# Designing a minibinder for a Daphnia C1q domain-containing protein

Target, a C1q domain-containing protein from Daphnia (possibly a single domain of it): MPSSCEDLWRVGHSLSGLYSVMGTAKVESVYCDFTKLPNDAGFQKWIGFVDVKSSPTYFHVQLDTSYNQTGIPIPFDVERLNIGEAMNLQSGKFTAPRTGIYSFTFNGLVEFNSDSYQYFYCGLYKNGNQLYGCHADKNGPEWEYEPFILQSTLPLQVGDQIWMEITEMSPGVVLDGNYFTHFSGLLLEEEKL

Starting binder: MTSAEALRRAKAEIRQIYREAGGKVPLPVLRAMLRVVEKYGPYMNKADRFEAFQLTHEFLEAS

Structure prediction before any mutation:
Amino acid sequence: MPSSCEDLWRVGHSLSGLYSVMGTAKVESVYCDFTKLPNDAGFQKWIGFVDVKSSPTYFHVQLDTSYNQTGIPIPFDVERLNIGEAMNLQSGKFTAPRTGIYSFTFNGLVEFNSDSYQYFYCGLYKNGNQLYGCHADKNGPEWEYEPFILQSTLPLQVGDQIWMEITEMSPGVVLDGNYFTHFSGLLLEEEKL
Amino acid sequence: MTSAEALRRAKAEIRQIYREAGGKVPLPVLRAMLRVVEKYGPYMNKADRFEAFQLTHEFLEAS
């Protein structure tokens, strides 16, 4: 099987268009522009959004069990989707399988249960550092549920680890289980060489 | 104290923590800032508490 537009051209293909080639590990779709020479820019192009789908990376995990620990990755215990197997529920960490642009969403409910001021602060962590945060708080009635959301789109290198962690919160605060708290992510666009 | 006064004090303490850290926000510094919000939170209305958290986020992203 040809491995490039140049290989296709050498065996006699002359019509510009979509072709299948053998990439490093799998068959890939490319656009070949045979109006150009092999060393010209644009002679071979990966298929844009379709190329991302050729090696999909998607996950969606949830909490069934309510959670109240700070300082460690949240141990999501429900797996709805884990295409590409990049989300590890035991560690609570996503490991980027490819360099590219990723989207992450963390949302759910926080249960407040004191008539004192209470707060909840969570973060998206990359390789041990918090990059982004989200929060909820209340000062009022004894019992209250508050929603929260964090959405982020960011570039990652292969091997980067992403997780959600409760950075800090008041005593007694609970991150709600019962399938209301979600963490999901996907590879939007893979870096091309 | 009033909500406005509590917010002013919270922001002043958060800014001082940021300056003393040299404009960096490693995890211990972030936690120190969040504890300032907790300290003044009982005296602030919801909008002012949000503004205090917003300042913490701004410093985190700037570092």

Every structure and every verdict on binding here comes from computation, not measurement.

## The binder's second and third helices and their loops

Q: What happens if the binder's Arg35, in helix 2, changes to Asp?

A: The substitution is expected to hurt. It reverses a charge, but neither this candidate nor the starting design has a reliable placement on the target, so no contact can explain the result. The starting design remains the parent, the best design so far, on which the next candidate is built.

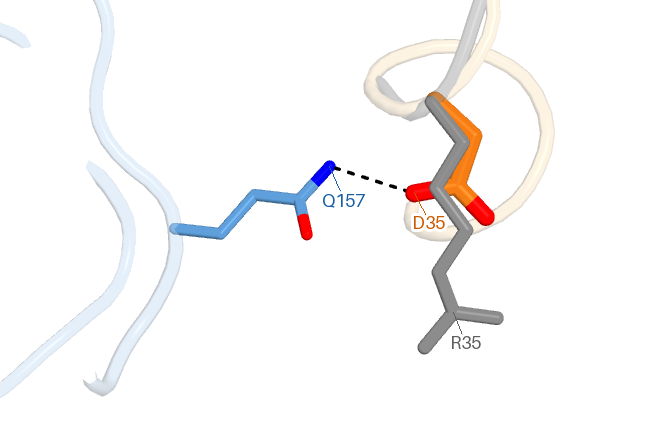
Arg35 to Asp near the target's Gln157, with the parent overlaid on the candidate's pose, the old side chain gray, the new one orange and target residues blue. These views use one predicted model apiece and draw its polar contacts as dashes; the text counts only contacts that most of the models share.

Q: How does the binder fare with Leu27 to His and Leu30 to Ile in helix 2, Met44 to Ser in the following loop, and His57 to Phe in helix 3?

A: This set is predicted to diminish binding. The binder's position stays uncertain, and the substitutions cannot be judged separately.

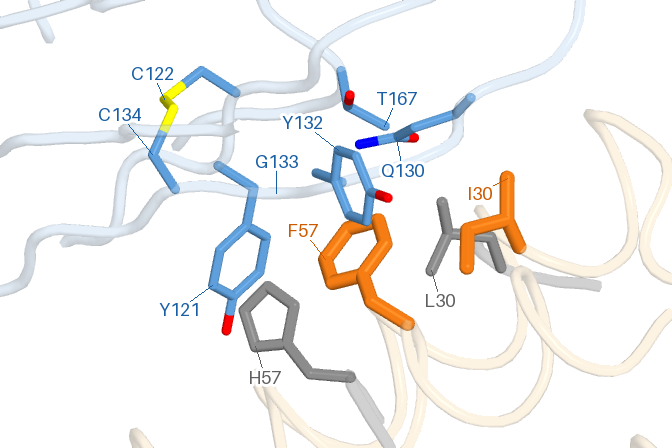
His57 to Phe and Leu30 to Ile, with the target's Tyr121, Tyr132, Gly133 and Thr167.

Q: What about Val25 to Ser in the loop before helix 2, with Leu30 to Asn and, in helix 3, Phe50 to His and Leu55 to Met?

A: Weaker binding is predicted. The set mostly trades hydrophobic side chains for polar ones, but no dependable pose shows whether that matters.

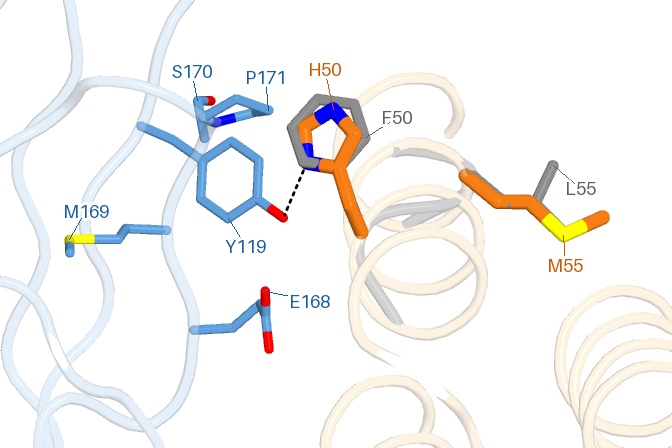
Phe50 to His and Leu55 to Met near the target's Tyr119, Glu168 and Ser170, with the parent overlaid on the candidate's pose.

Q: Suppose Glu38 to Lys in helix 2 comes with Met44 to Pro, and with Arg49 to Gln and Phe53 to Ile in helix 3?

A: Together they are expected to hurt. Charge, loop flexibility and an aromatic ring all change at once, and the docking is still unresolved.

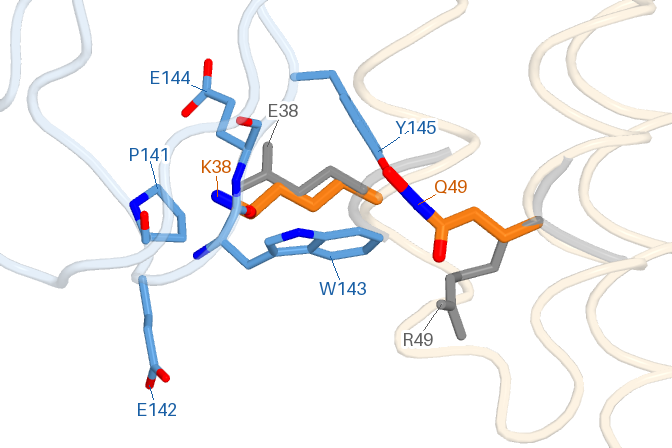
Glu38 to Lys and Arg49 to Gln near the target's Glu142, Trp143 and Glu144, with the parent overlaid on the candidate's pose.

Q: What follows from Leu27 to Pro, Leu34 to Gly and Glu38 to Asp, all in helix 2, plus Arg49 to Tyr?

A: The combination is predicted to diminish binding. Proline and glycine often destabilize helices, though with no settled pose that is only a possible cause.

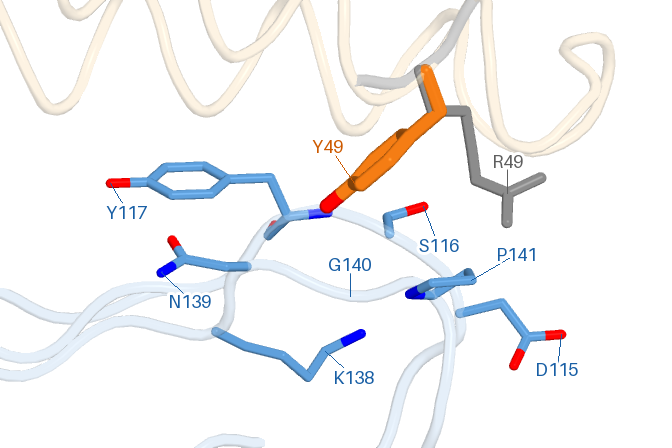
Arg49 to Tyr near the target's Tyr117, Lys138 and Asn139, with the parent overlaid on the candidate's pose.

Q: What does Phe53 to Leu do by itself?

A: It is expected to hurt. Leucine keeps this helix 3 position hydrophobic while giving up the flat ring, but there are no trustworthy contacts to compare.

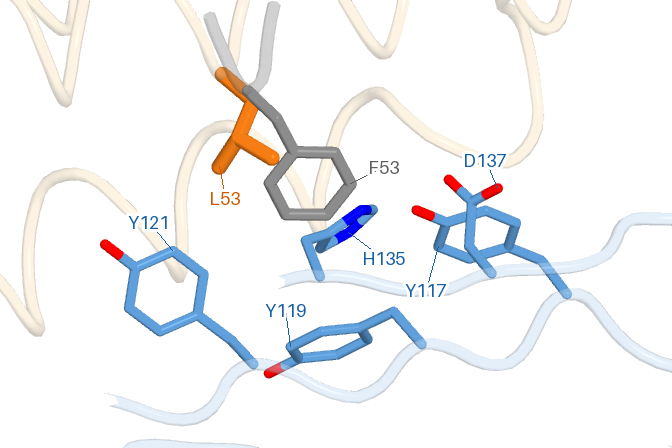
Phe53 to Leu, with the target's Tyr119, Tyr121, His135 and Asp137.

Q: How do Leu27 to Val and Arg31 to Gln in helix 2 work alongside Met44 to Leu and Arg49 to Lys?

A: Predicted binding falls. Most of these swaps are chemically mild, and they leave the binder without a defined site.

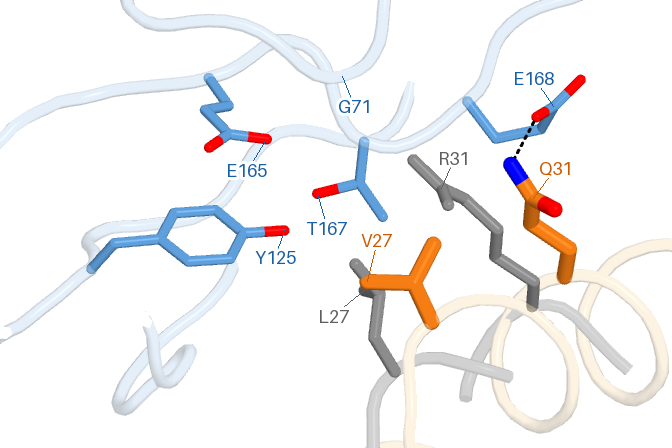
Arg31 to Gln and Leu27 to Val, with the target's Glu165, Thr167 and Glu168.

Q: And Leu30 to Gln, Arg31 to Trp, Met44 to Leu and Phe50 to Tyr?

A: These too are expected to hurt. Tryptophan offers a large surface for burial, yet no convincing interface forms.

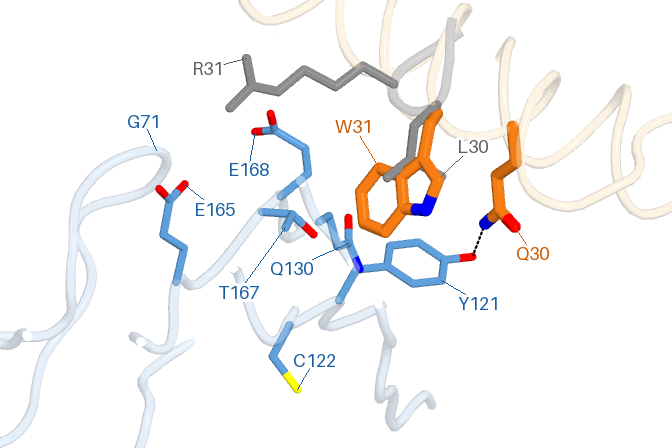
Arg31 to Trp and Leu30 to Gln, with the target's Tyr121, Thr167 and Glu168.

Q: What comes of Leu34 to Arg, Glu38 to Lys and Gly41 to Ala in helix 2, with Met44 to Phe?

A: The candidate is predicted to bind less well. Helix 2 becomes more positive, but the placement remains too doubtful to assign a cause. The starting design is still the parent.

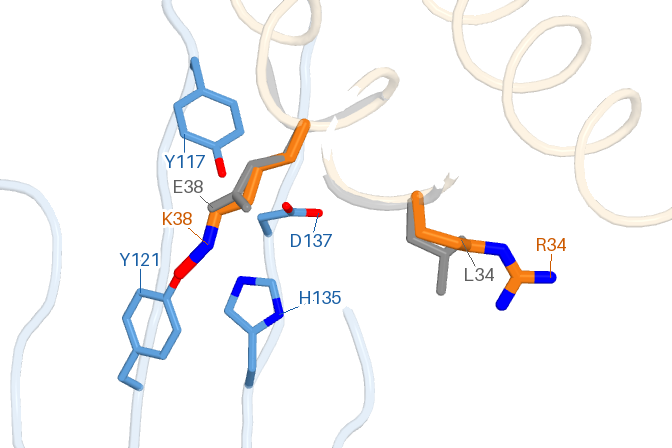
Glu38 to Lys and Leu34 to Arg near the target's Tyr117, Tyr121 and Asp137, with the parent overlaid on the candidate's pose.

Q: What about Arg35 to Ser, Glu38 to Gln and Pro42 to Ala in helix 2, with Asn45 to Ser in the following loop?

A: This set is predicted to boost binding, and the candidate becomes the parent. The binder now has a credible pose. Its Gln38 rests against Tyr119 on a target strand, and its amide hydrogen-bonds to Ser170 in a target loop. The binder's Ala42 makes a backbone hydrogen bond with Asn139 in another target loop.

Neither new serine touches the target consistently. The visible contacts need not be the cause of the gain, since all the substitutions arrive together.

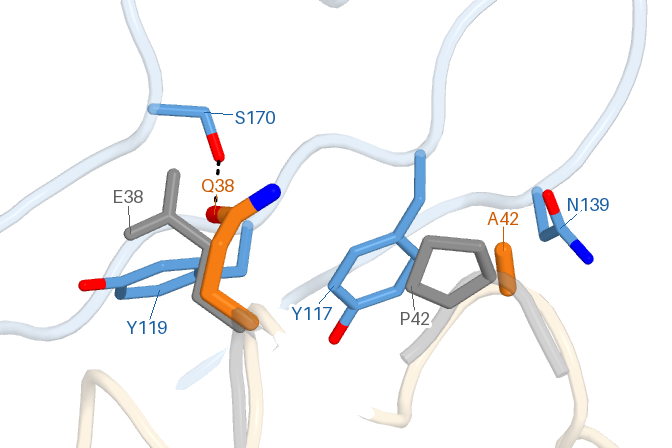
Glu38 to Gln and Pro42 to Ala, with the target's Tyr117, Tyr119, Asn139 and Ser170.

## Positions 57, 42 and 53 of the binder

Q: What is the effect of His57 to Asn in helix 3?

A: It is expected to help greatly, and it is carried into the new parent. The histidine hydrogen-bonds to the target's Tyr121 and presses against both that residue and Gly133. Asparagine keeps the hydrogen bond and the Gly133 contact, but no longer leans on the tyrosine.

Elsewhere, the binder's Leu60 gains contact with the target's Leu131 and Tyr132, while the binder's Arg31 loses a hydrogen bond to the backbone of target Thr167. A plausible reading is that a smaller polar side chain lets helix 3 settle more closely along the strands.

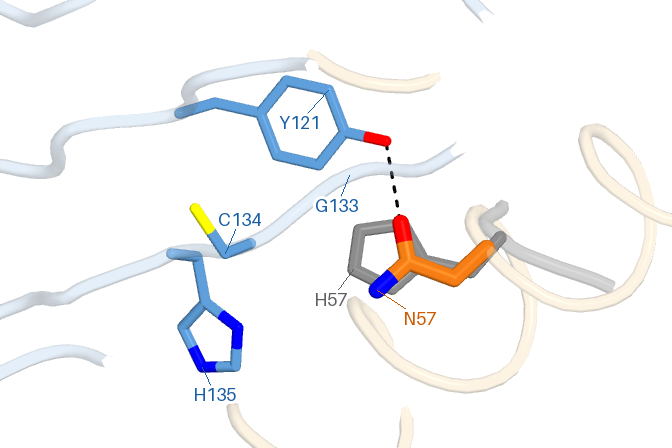
His57 to Asn, with the target's Tyr121, Gly133 and His135.

Q: What happens with Ala42 to Pro, which restores the starting residue?

A: It is expected to make little difference, so the parent keeps alanine. The proline ring adds contact with Tyr117 in a target loop, and the backbone hydrogen bond to the target's Asn139 persists. Either side chain seems to suit this spot, and an added contact does not guarantee a gain.

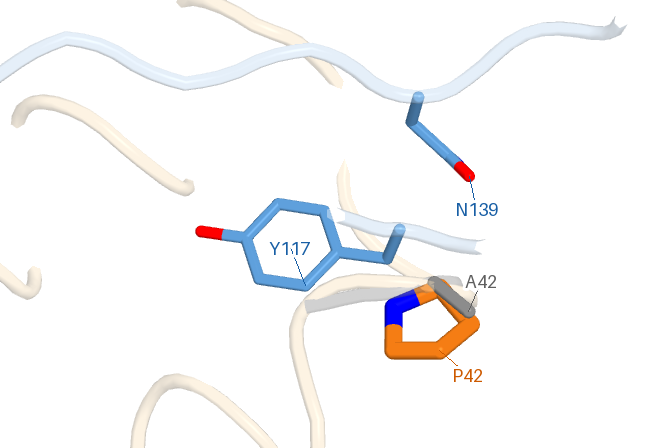
Ala42 to Pro, with the target's Tyr117 and Asn139.

Q: How does Phe53 to Leu behave in this parent?

A: It is predicted to diminish binding sharply and is dropped. The phenylalanine ring nestles among the target's Tyr119, Tyr121, His135 and Asp137, whereas leucine reaches only His135.

The losses spread. The binder's Leu34 leaves target Tyr119, its Gln38 loses the hydrogen bond to Ser170, and its Leu60 leaves Leu131. This suggests that a broad, flat ring fills the aromatic patch and helps seat both helices. Hydrophobicity alone appears insufficient, in keeping with the same substitution in the starting design.

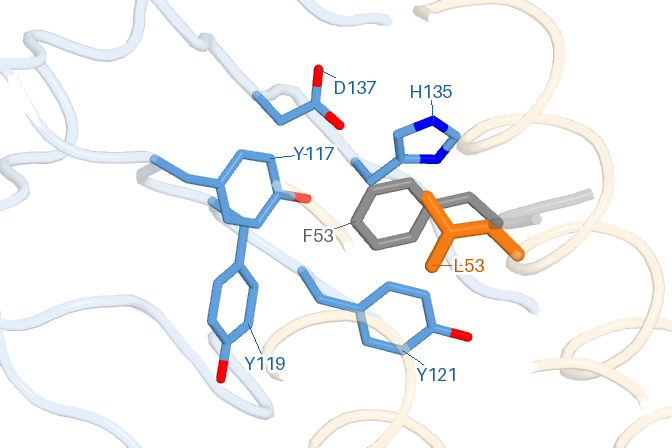
Phe53 to Leu, with the target's Tyr117, Tyr119, Tyr121, His135 and Asp137.

## Along the binder's contact face

Q: What results from combining Gln38 to Glu and Ala42 to Pro with Thr56 to Ile and Asn57 to Asp in helix 3?

A: The combination is expected to help, and it becomes the parent. Glu38 still lies against the target's Tyr119 but lacks the hydrogen bond to Ser170. Pro42 again adds the Tyr117 contact and keeps the backbone bond to Asn139. Ile56, like the threonine before it, only grazes the target's Tyr121. Asp57 retains the hydrogen bond to that tyrosine, as suits a carboxylate, but loses touch with Gly133.

The binder's unchanged Lys46 now forms a salt bridge with the target's Asp137 and a hydrogen bond to its backbone. Pro42 alone was neutral, and the other substitutions are not isolated, so none can take the credit. Positions 38 and 42 are now back to their starting residues, which shows that Gln38 and Ala42 are not required for a well-defined pose.

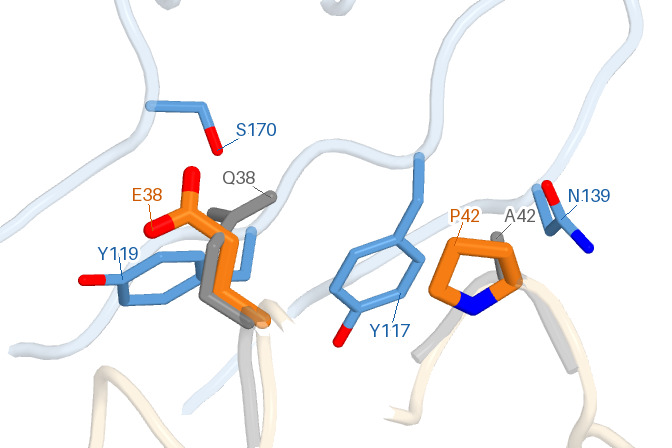
Gln38 to Glu and Ala42 to Pro, with the target's Tyr117, Tyr119, Asn139 and Ser170.

Q: What does Phe50 to His do on its own?

A: Predicted binding stays about level, and the parent keeps phenylalanine. Both rings sit against the target's His135, and histidine adds a hydrogen bond to it. Meanwhile the binder's Lys46 loses its salt bridge and backbone hydrogen bond with target Asp137. The gain and the losses may offset each other.

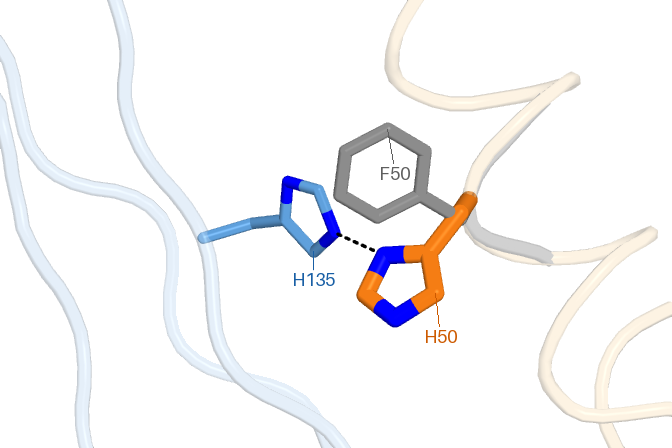
Phe50 to His, with the target's His135.

Q: What happens with Leu30 to Tyr in helix 2?

A: This is expected to hurt badly and is not kept. Leucine tucks against the target's Tyr121 and Thr167, but with tyrosine the whole binder loses its reliable placement. The longer, rigid side chain with its polar tip may not fit a space suited to leucine, although no dependable structure confirms a clash.

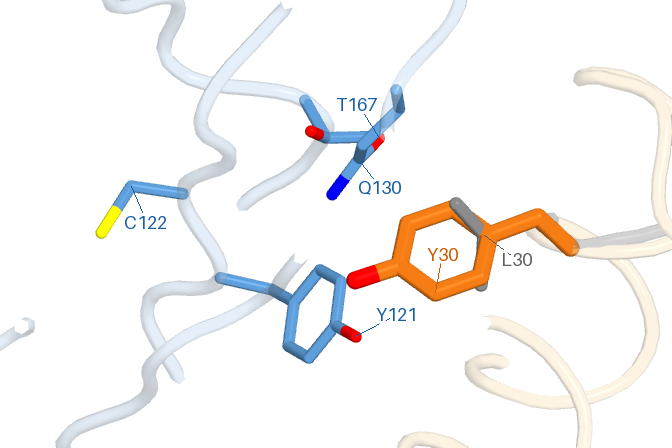
Leu30 to Tyr near the target's Tyr121, Gln130 and Thr167, with the candidate overlaid on the parent's pose.

Q: What if Leu30 to Tyr is joined by Glu38 to Lys, Phe53 to Leu and, in helix 3, Glu61 to Asn?

A: A steep fall in binding is predicted, and the parent stands. In the parent, Leu30 and Phe53 both meet the target's Tyr121, Glu38 meets Tyr119, and Glu61 lies against Tyr132. The candidate has no credible pose. Tyr30 and Leu53 were each very unfavorable alone and could account for this, so little can be concluded about Lys38 or Asn61.

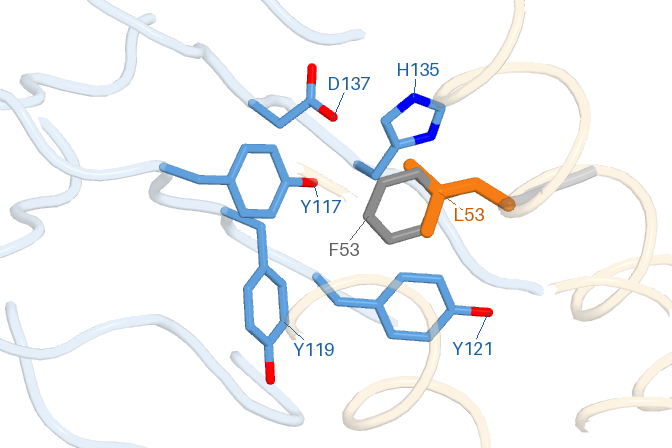
Phe53 to Leu near the target's Tyr119, Tyr121, His135 and Asp137, with the candidate overlaid on the parent's pose.

Q: How does the binder fare with Ala12 to Arg in helix 1, plus Phe50 to His, Glu61 to Arg and Ala62 to Pro in helix 3?

A: The set is predicted to diminish binding greatly and is discarded. Positions 12 and 62 make no lasting target contact before or after, and Arg61 lies against the target's Tyr132 as glutamate did. His50 hydrogen-bonds to target His135 without the close packing of phenylalanine, and the binder's Lys46 again loses its bonds to Asp137.

Those Lys46 bonds also vanished with His50 alone at little predicted cost, so the contacts do not explain so large a drop. The added positive charge or a proline disturbing the end of helix 3 might contribute.

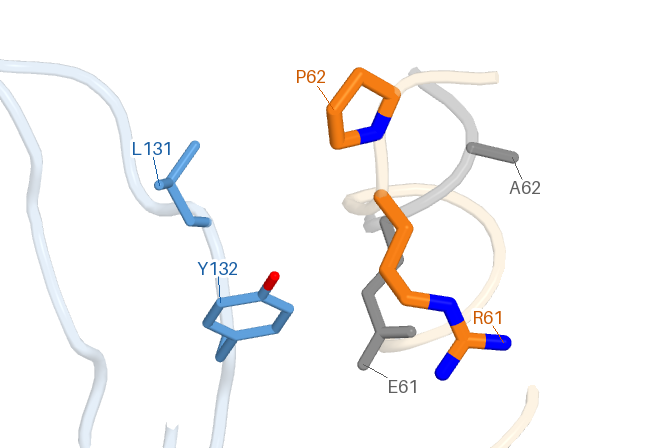
Glu61 to Arg and Ala62 to Pro, with the target's Leu131 and Tyr132.

## The whole interface

The best design overall is the candidate that brought in Ile56 and Asp57: MTSAEALRRAKAEIRQIYREAGGKVPLPVLRAMLSVVEKYGPYMSKADRFEAFQLIDEFLEAS

Its net substitutions are Arg35 to Ser, Asn45 to Ser, Thr56 to Ile and His57 to Asp. It is predicted to bind far better than the starting design, with a confidently modelled interface.

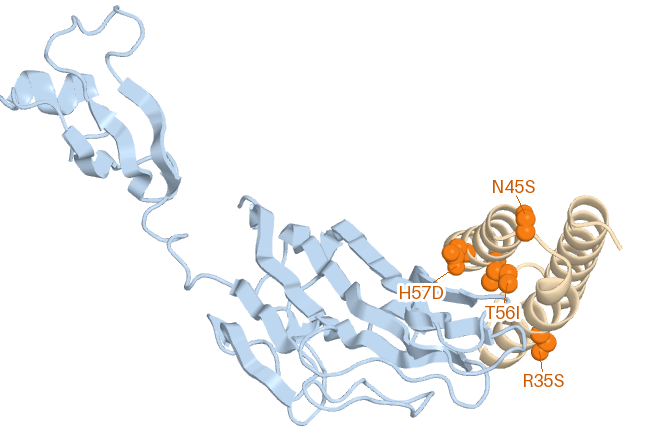
The final complex, with the target pale blue, the binder pale orange and the side chains that differ from the start as orange spheres.

The predictions favor a binder that lays helices 2 and 3 across the target's tyrosine-rich strands. The clearest preferences are an aromatic ring at binder position 53, among the target's Tyr119, Tyr121, His135 and Asp137, and a compact hydrophobic leucine at 30, against Tyr121 and Thr167. Position 57 favors a small polar side chain, Asn or Asp, that hydrogen-bonds to target Tyr121.

Around this core, the binder's Leu34 covers the target's Tyr119 and Tyr121, and its Leu60 covers Gln130, Leu131 and Tyr132. Binder Glu38 and Glu61 rest on target Tyr119 and Tyr132, respectively. Positive side chains meet the target's acidic ones: binder Arg31 pairs with Glu168, Lys46 with Asp137 and Glu146, and Arg49 with Asp137 while also touching Tyr117. These roles come from the modelled structure and were not tested by single substitutions.

There is latitude at binder position 42, which accepts Ala or Pro, and at 50, which accepts Phe or His. The predictions argue against leucine at 53, tyrosine at 30 and the bulkier histidine at 57, and against combining Arg12, His50, Arg61 and Pro62.